Interviewer: What is the target, and where is the site?

Designer: It is the nitrogen regulatory protein P-II from Alphaproteobacteria. The site is a mostly helical surface, rich in alanine and leucine, with some charged residues and adjoining loops. Every structure and binding effect discussed here is computed rather than measured.

Interviewer: The target sequence is: MITTFRRQKIEILVDAPLVRRVAAAAAGVGIVHYTLVPTLGGVGARGAWSDDQVTGAEAKVLFVAVTGEEKAEALATALAPLLDSHGLMLMIGPVEVVRGEKF

The starting binder, a nanobody numbered sequentially along its chain, is: QVQLQESGGGLVQPGGSLRLSCAASGDVSSINILGWYRQSPGKQRELVATILSSGMTIHVYSVKGRFTISRENAKNAWYLQMNSLKPEDTGVYYCHAVLLDLRLSWGQGTQVTVSS

The predicted pose of the binder on its target:
Amino acid sequence: MITTFRRQKIEILVDAPLVRRVAAAAAGVGIVHYTLVPTLGGVGARGAWSDDQVTGAEAKVLFVAVTGEEKAEALATALAPLLDSHGLMLMIGPVEVVRGEKF
Amino acid sequence: QVQLQESGGGLVQPGGSLRLSCAASGDVSSINILGWYRQSPGKQRELVATILSSGMTIHVYSVKGRFTISRENAKNAWYLQMNSLKPEDTGVYYCHAVLLDLRLSWGQGTQVTVSS
């Protein structure tokens, strides 16, 4: 049994052209460490998307960060008005991390 | 578009206080996140404190209890009250806005120097 620490994982699915703007909002609340994960495609409430190179359309990127509760709440508050207008899917959940001082 | 102008920097002894001001003009209602950043020589710009349009504030650990970010709606101005200043607080302080369409705006910076 190892010691773990409670933090918040943030995942934001966003159109690829908007990912840098999402990262800027995160930086504005002090979230400066994150990972960008390209997606192959999927199906959501608004329909399907793909990284289809032939069309060049509709690629989405998953923004992933682990942070404290205060910063996670701040980012969620800032992005909440943009979810419908910018097509963001924002997920926040508790996560246990092994090296708590790094998050 | 939003334009930001900082003022209030200067030279102060350790333990002293300064209040920085950030005046905004243009489409001020579009500001979603306003933050104060600082940059020491040879280092990258870092967030110090932020206030969201909702009123929620964040202060980084090194300034909690010493610095307070606030907004004066009637003047379209934001403030950073800096108390109990330390030499490590020395740097150029910038205000920065993230707009509702996620575009960014920076001020030009104001120098804060804390020396004995």

Are S to E at position 54 and L to A at position 104 likely to strengthen binding?

Designer: No, they probably weaken it. In CDR2, E54 makes fuller contact with target T77 than serine does, but in CDR3, A104 loses leucine's contact with target A24. That loss may outweigh the gain.

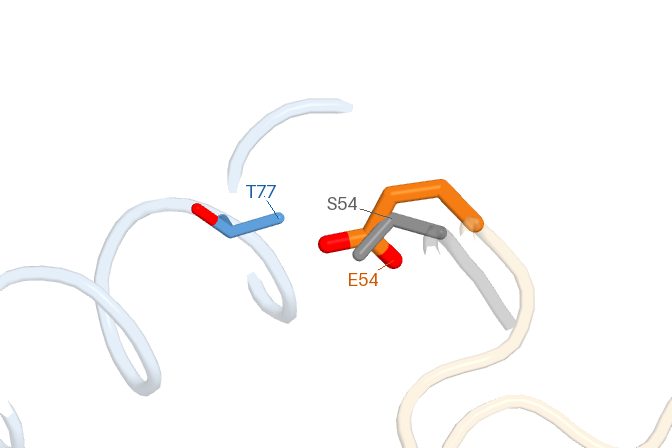
S to E at position 54 beside target T77, with the old side chain gray, the new orange and target residues blue. Only one of the repeated predictions is pictured each time, with dashes for its possible hydrogen bonds; some don't hold up in repeat predictions, and the text doesn't count them.

Interviewer: Assess whether I to A at position 33 damages binding.

Designer: It does; predicted binding suffers badly. This CDR1 isoleucine lies against target A25, G28 and A78, and with alanine the binder has no reliable placement. Such small target residues probably need a larger side chain to reach them.

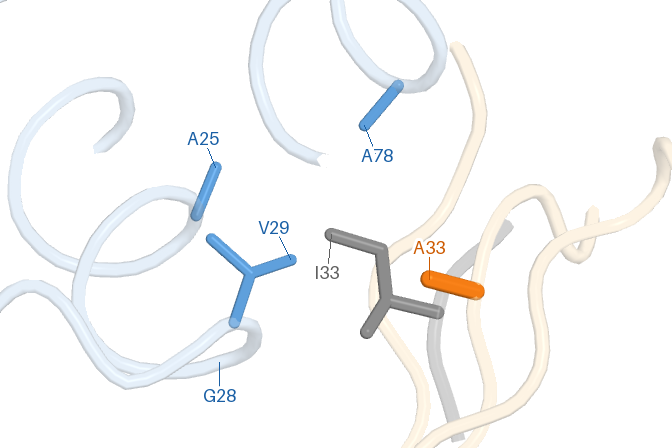
I to A at position 33, with target A25, G28, V29 and A78.

Interviewer: Is the variant with T to K at position 57 and L to Q at position 102 a stronger binder?

Designer: No, it is predicted to be weaker. The parent's T57 only grazes target E70, while L102 in CDR3 rests on target R21 and L82. Making that leucine polar is a plausible cause, but the variant's pose is uncertain and neither change is isolated.

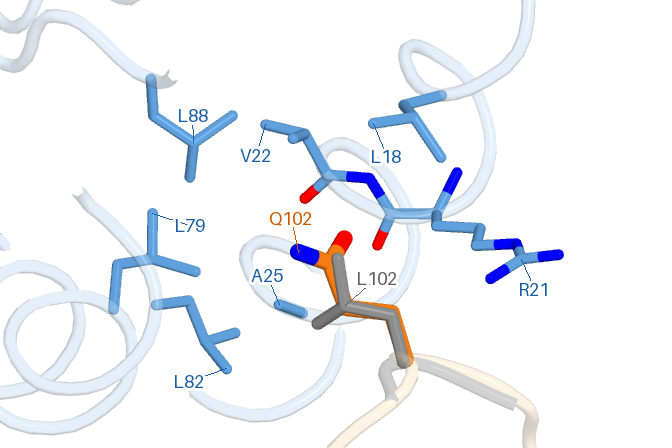
L to Q at position 102, overlaid on the parent's pose near target R21, L79 and L82.

Interviewer: Say whether N to Q at position 32 with T to A at position 50 raises binding.

Designer: It doesn't; it lowers predicted binding. Q32 keeps asparagine's hydrogen bond to the backbone of target A78. A50 lacks threonine's hydroxyl and loses the bond to the backbone of target G28, which may explain the drop.

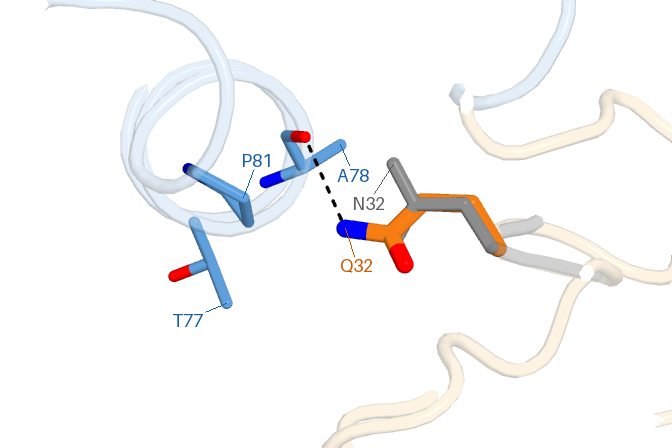
N to Q at position 32, with target T77, A78 and P81.

Interviewer: Would you expect I to W at position 58 with L to D at position 102 to destabilise the complex?

Designer: Yes, probably severely, and no dependable pose emerges. The parent's I58 fits among target V29, E70, K71 and A74. Tryptophan may crowd that spot, while aspartate puts a charge where leucine meets target L82.

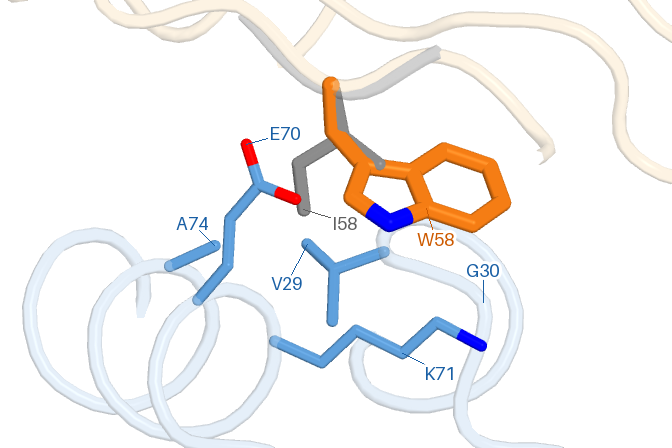
I to W at position 58, overlaid on the parent's pose near target V29, E70, K71 and A74.

Interviewer: Label N to E at position 32 with M to L at position 56 as gain, loss or neutral.

Designer: A large predicted loss. In the parent, N32 hydrogen-bonds to the backbone of target A78, and M56 lies on target E73 and A74. Glutamate cannot donate such a bond and leucine has less reach, but without a trustworthy pose the cause stays open.

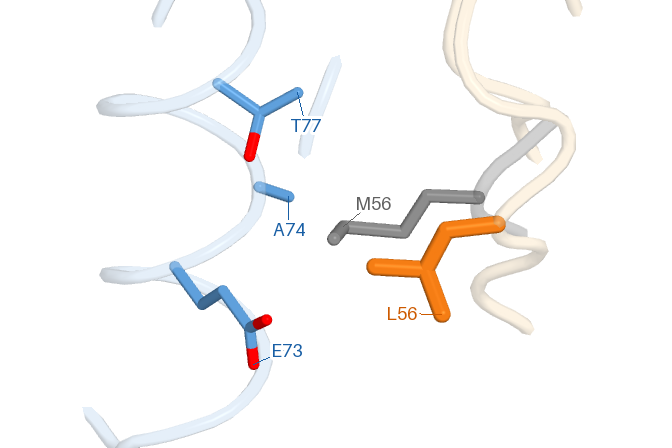
M to L at position 56, overlaid on the parent's pose near target E73, A74 and T77.

Interviewer: Are I to L at position 33 and L to E at position 102 likely to strengthen binding?

Designer: No, they probably weaken it greatly, and the placement becomes uncertain. Leucine's different branching may fit poorly against target A25, G28 and A78, and glutamate may spoil the hydrophobic contact with target L82.

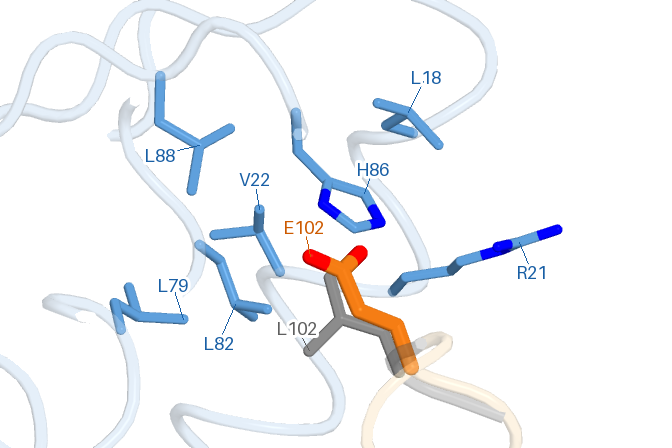
L to E at position 102, overlaid on the parent's pose near target R21, L82 and H86.

Interviewer: Assess whether I to L at position 58 with R to G at position 103 damages binding.

Designer: It doesn't; predicted binding improves, and this becomes the parent. L58 keeps target V29, E70 and A74 but drops K71. G103 brushes target R21, whereas arginine has no lasting contact. The binder's D101 switches its backbone hydrogen bond from target R21 to H86, and its L102 also gains that histidine. Glycine may let CDR3 settle differently, though either change could be responsible.

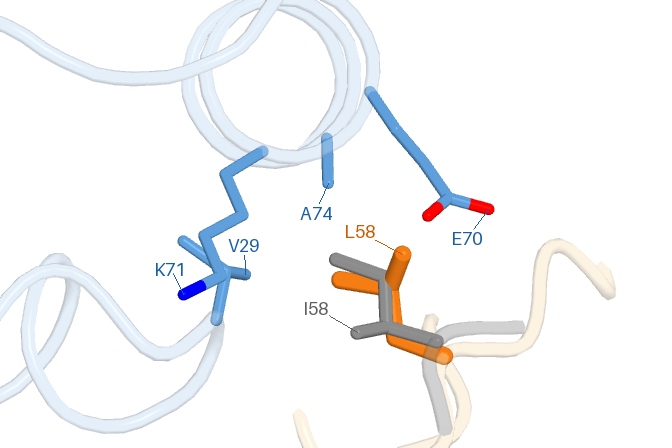
I to L at position 58, with target V29, E70, K71 and A74.

Interviewer: Does L to F at position 100 make a stronger binder?

Designer: Yes, it is predicted to be stronger, and it is carried forward. Leucine at this CDR3 position contacts target L82, while phenylalanine covers both P81 and L82. The binder's N32 also settles against target A78. The broad ring probably buries more nonpolar surface.

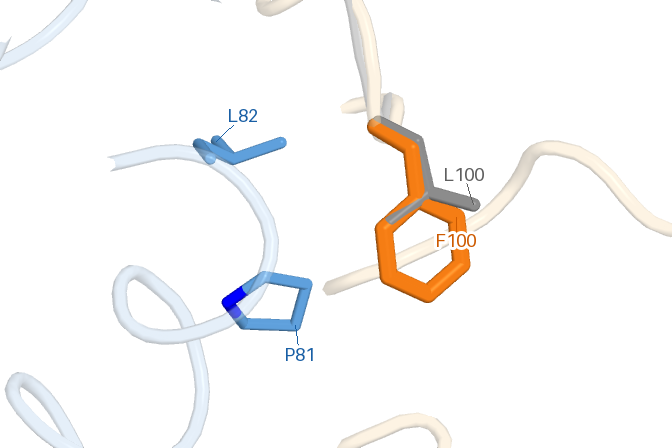
L to F at position 100, with target P81 and L82.

Interviewer: Say whether D to Y at position 101 with L to G at position 104 raises binding.

Designer: It doesn't; computed binding falls sharply. Y101 loses the backbone bond to target H86 and only skims R21, while G104 gives up target A24. The binder's L58 also trades target V29 and A74 for K71, suggesting a shift beyond CDR3.

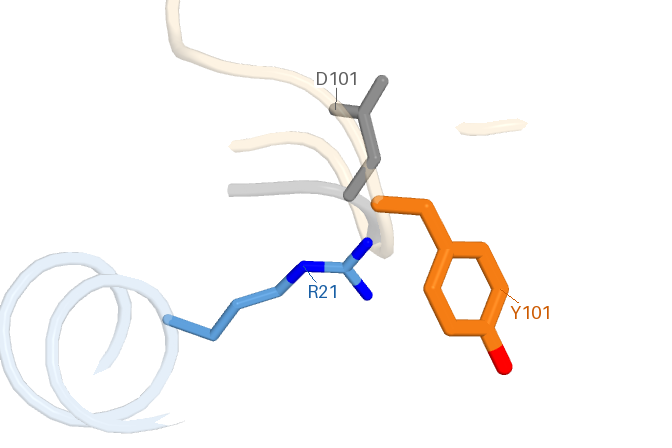
D to Y at position 101 near target R21, with the parent overlaid on the variant's pose.

Interviewer: Would you expect F to V at position 100 to destabilise the complex?

Designer: Yes, it is likely much less stable. The ring's packing against target P81 and L82 gives way to glancing contact with L82 and H86. Valine seems too short for this patch.

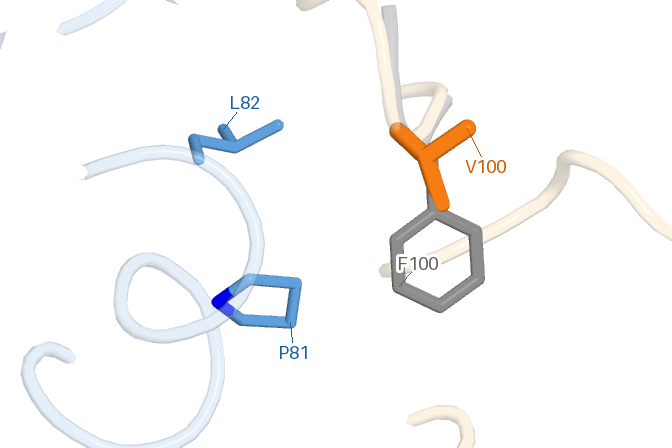
F to V at position 100, with target P81 and L82.

Interviewer: Label D to Y at position 101 alone as gain, loss or neutral.

Designer: A predicted loss. The backbone bond to target H86 survives, so the contacts don't explain it. The drop is smaller than with glycine at position 104 as well, suggesting that the glycine carries its own cost in that pair.

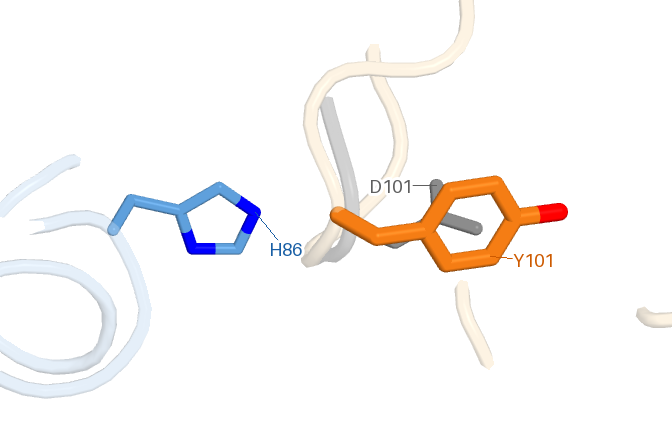
D to Y at position 101, with target H86.

Interviewer: Is L to W at position 58 likely to strengthen binding?

Designer: No, it probably weakens it drastically, leaving no convincing pose. Leucine nestles against target V29, E70 and A74, and tryptophan is presumably too bulky for that space.

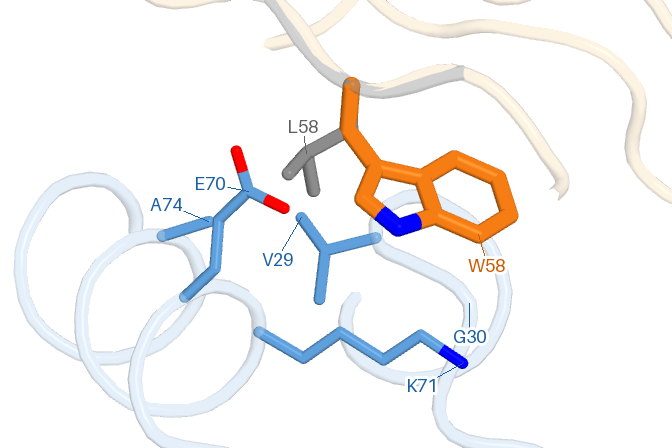
L to W at position 58, overlaid on the parent's pose near target V29, E70 and A74.

Interviewer: Assess whether L to F at position 102 with L to Q at position 104 damages binding.

Designer: It doesn't; predicted binding is about level, and the parent stays. F102 keeps target R21, L82 and H86 and adds V22 and L79, but loses a backbone bond to R21. Q104 loosens the contact with target A24, and the binder's V98 leaves target A25. Gains and losses may cancel.

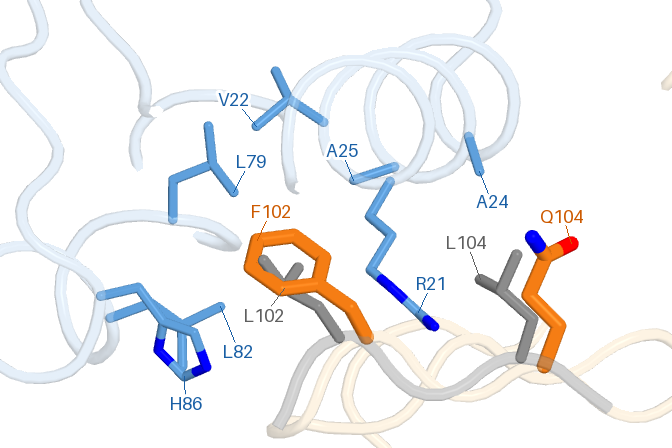
L to F at position 102 and L to Q at position 104, with target R21, V22, A24, L79 and L82.

Interviewer: Do L to F at position 52 and D to E at position 101 make a stronger binder?

Designer: No, a far weaker one is predicted, with no settled placement. The parent's L52 in CDR2 sits on target A74, T77 and A78, where a ring may not fit. Lengthening D101, whose backbone bond involves target H86, could also contribute.

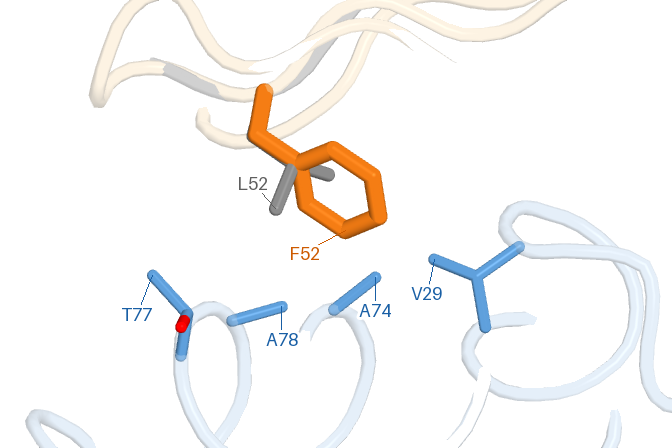
L to F at position 52, overlaid on the parent's pose near target A74, T77 and A78.

Interviewer: Say whether L to Y at position 52 with L to R at position 102 raises binding.

Designer: It doesn't; modelled binding drops steeply and the pose is unreliable. Tyrosine may crowd leucine's place on target A74, T77 and A78, while arginine would bring a positive charge beside target R21 and the nonpolar L82.

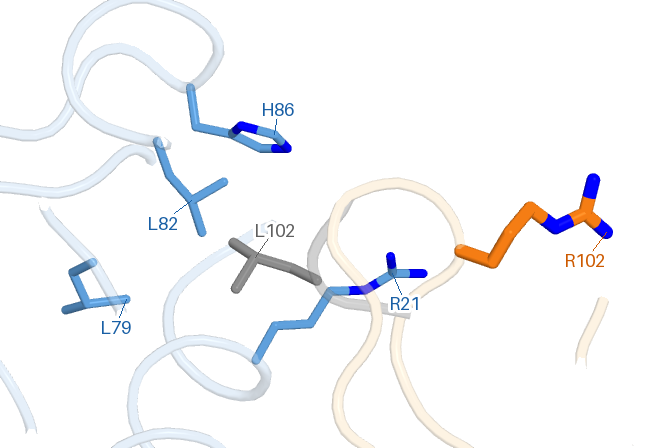
L to R at position 102, overlaid on the parent's pose near target R21, L79, L82 and H86.

Interviewer: Would you expect L to F at position 52 with L to K at position 58 to destabilise the complex?

Designer: Yes, likely by a lot, and the new contacts are uncertain. Both leucines pack around target A74. Lysine could in principle pair with target E70, but it may suit V29 poorly, and phenylalanine may again be too large.

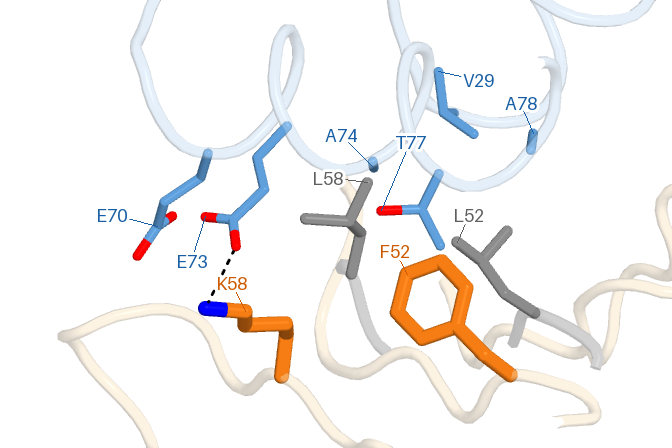
L to F at position 52 and L to K at position 58, with target V29, E70, A74, T77 and A78.

Interviewer: Label V to I at position 98 with F to A at position 100 as gain, loss or neutral.

Designer: A large predicted loss. I98 contacts target A25 as valine does. A100 loses target P81 and scarcely reaches L82, and the binder's L102 leaves target H86. The missing ring is the likelier cause, given the result with valine at position 100.

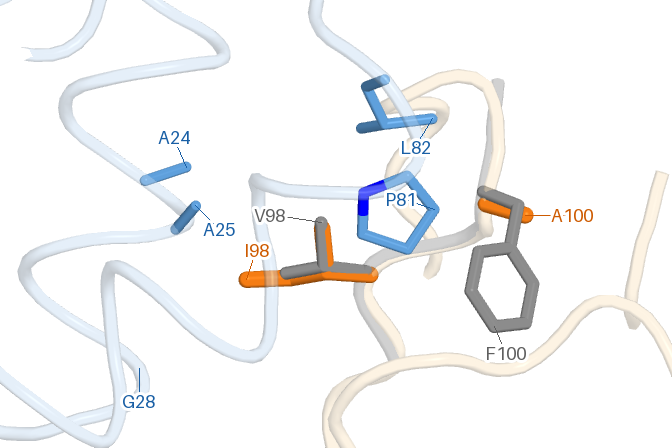
V to I at position 98 and F to A at position 100, with target A25, P81 and L82.

Interviewer: Are V to W at position 98 and D to S at position 101 likely to strengthen binding?

Designer: Yes, likely, and both are kept. Where valine contacts only target A25, W98 spans target A24, A25, L79 and L82 and hydrogen-bonds to the backbone of R21. With S101, the backbone bond moves from target H86 to R21. Framework Y37 gains a bond to the backbone of target A27, while the binder's N32 lets go of target A78. Tryptophan plausibly fills a hydrophobic space between helices, though its share cannot be separated from serine's.

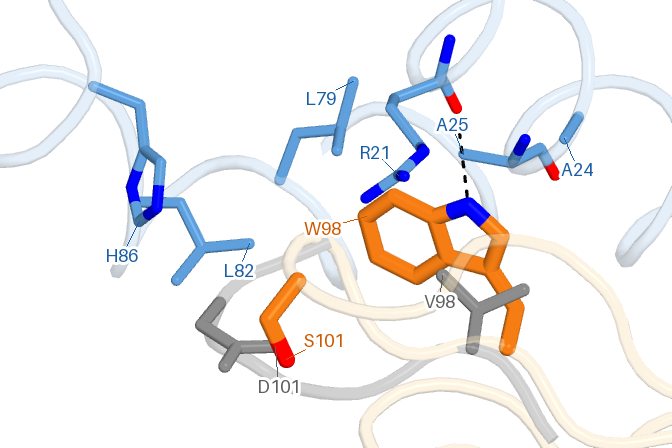
V to W at position 98 and D to S at position 101, with target R21, A24, A25, L79, L82 and H86.

Interviewer: Which design is best overall?

Designer: That variant, predicted to bind far better than the start. It carries L58, W98, F100, S101 and G103: QVQLQESGGGLVQPGGSLRLSCAASGDVSSINILGWYRQSPGKQRELVATILSSGMTLHVYSVKGRFTISRENAKNAWYLQMNSLKPEDTGVYYCHAWLFSLGLSWGQGTQVTVSS

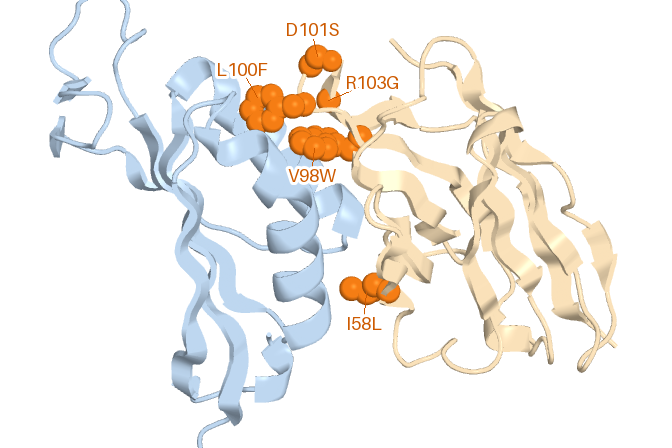
The final complex, with the target pale blue, the binder pale orange and side chains that differ from the start as orange spheres.

Interviewer: What does this target want from a binder?

Designer: The predictions favor aromatic side chains in CDR3: W98 across target A24, A25, L79 and L82, and F100, which in the final complex meets target L18, R21, L82, H86 and L88. Against the small residues around target V29, A74 and A78, and on towards E70, they favor medium-sized hydrophobic side chains: the binder's I33, L52, M56 and L58. The binder's Y37, H96 and S101 add hydrogen bonds to target A27, G28 and R21 respectively, and its K64 forms a salt bridge with target E70.

They disfavor small side chains at positions 33 and 100, tryptophan at 58 and tyrosine at 101. On the weaker evidence of paired changes, they also disfavor rings at 52, polar or charged residues at 102 and very small ones at 104, although 102 and 104 are no longer among the main contacts in the final complex.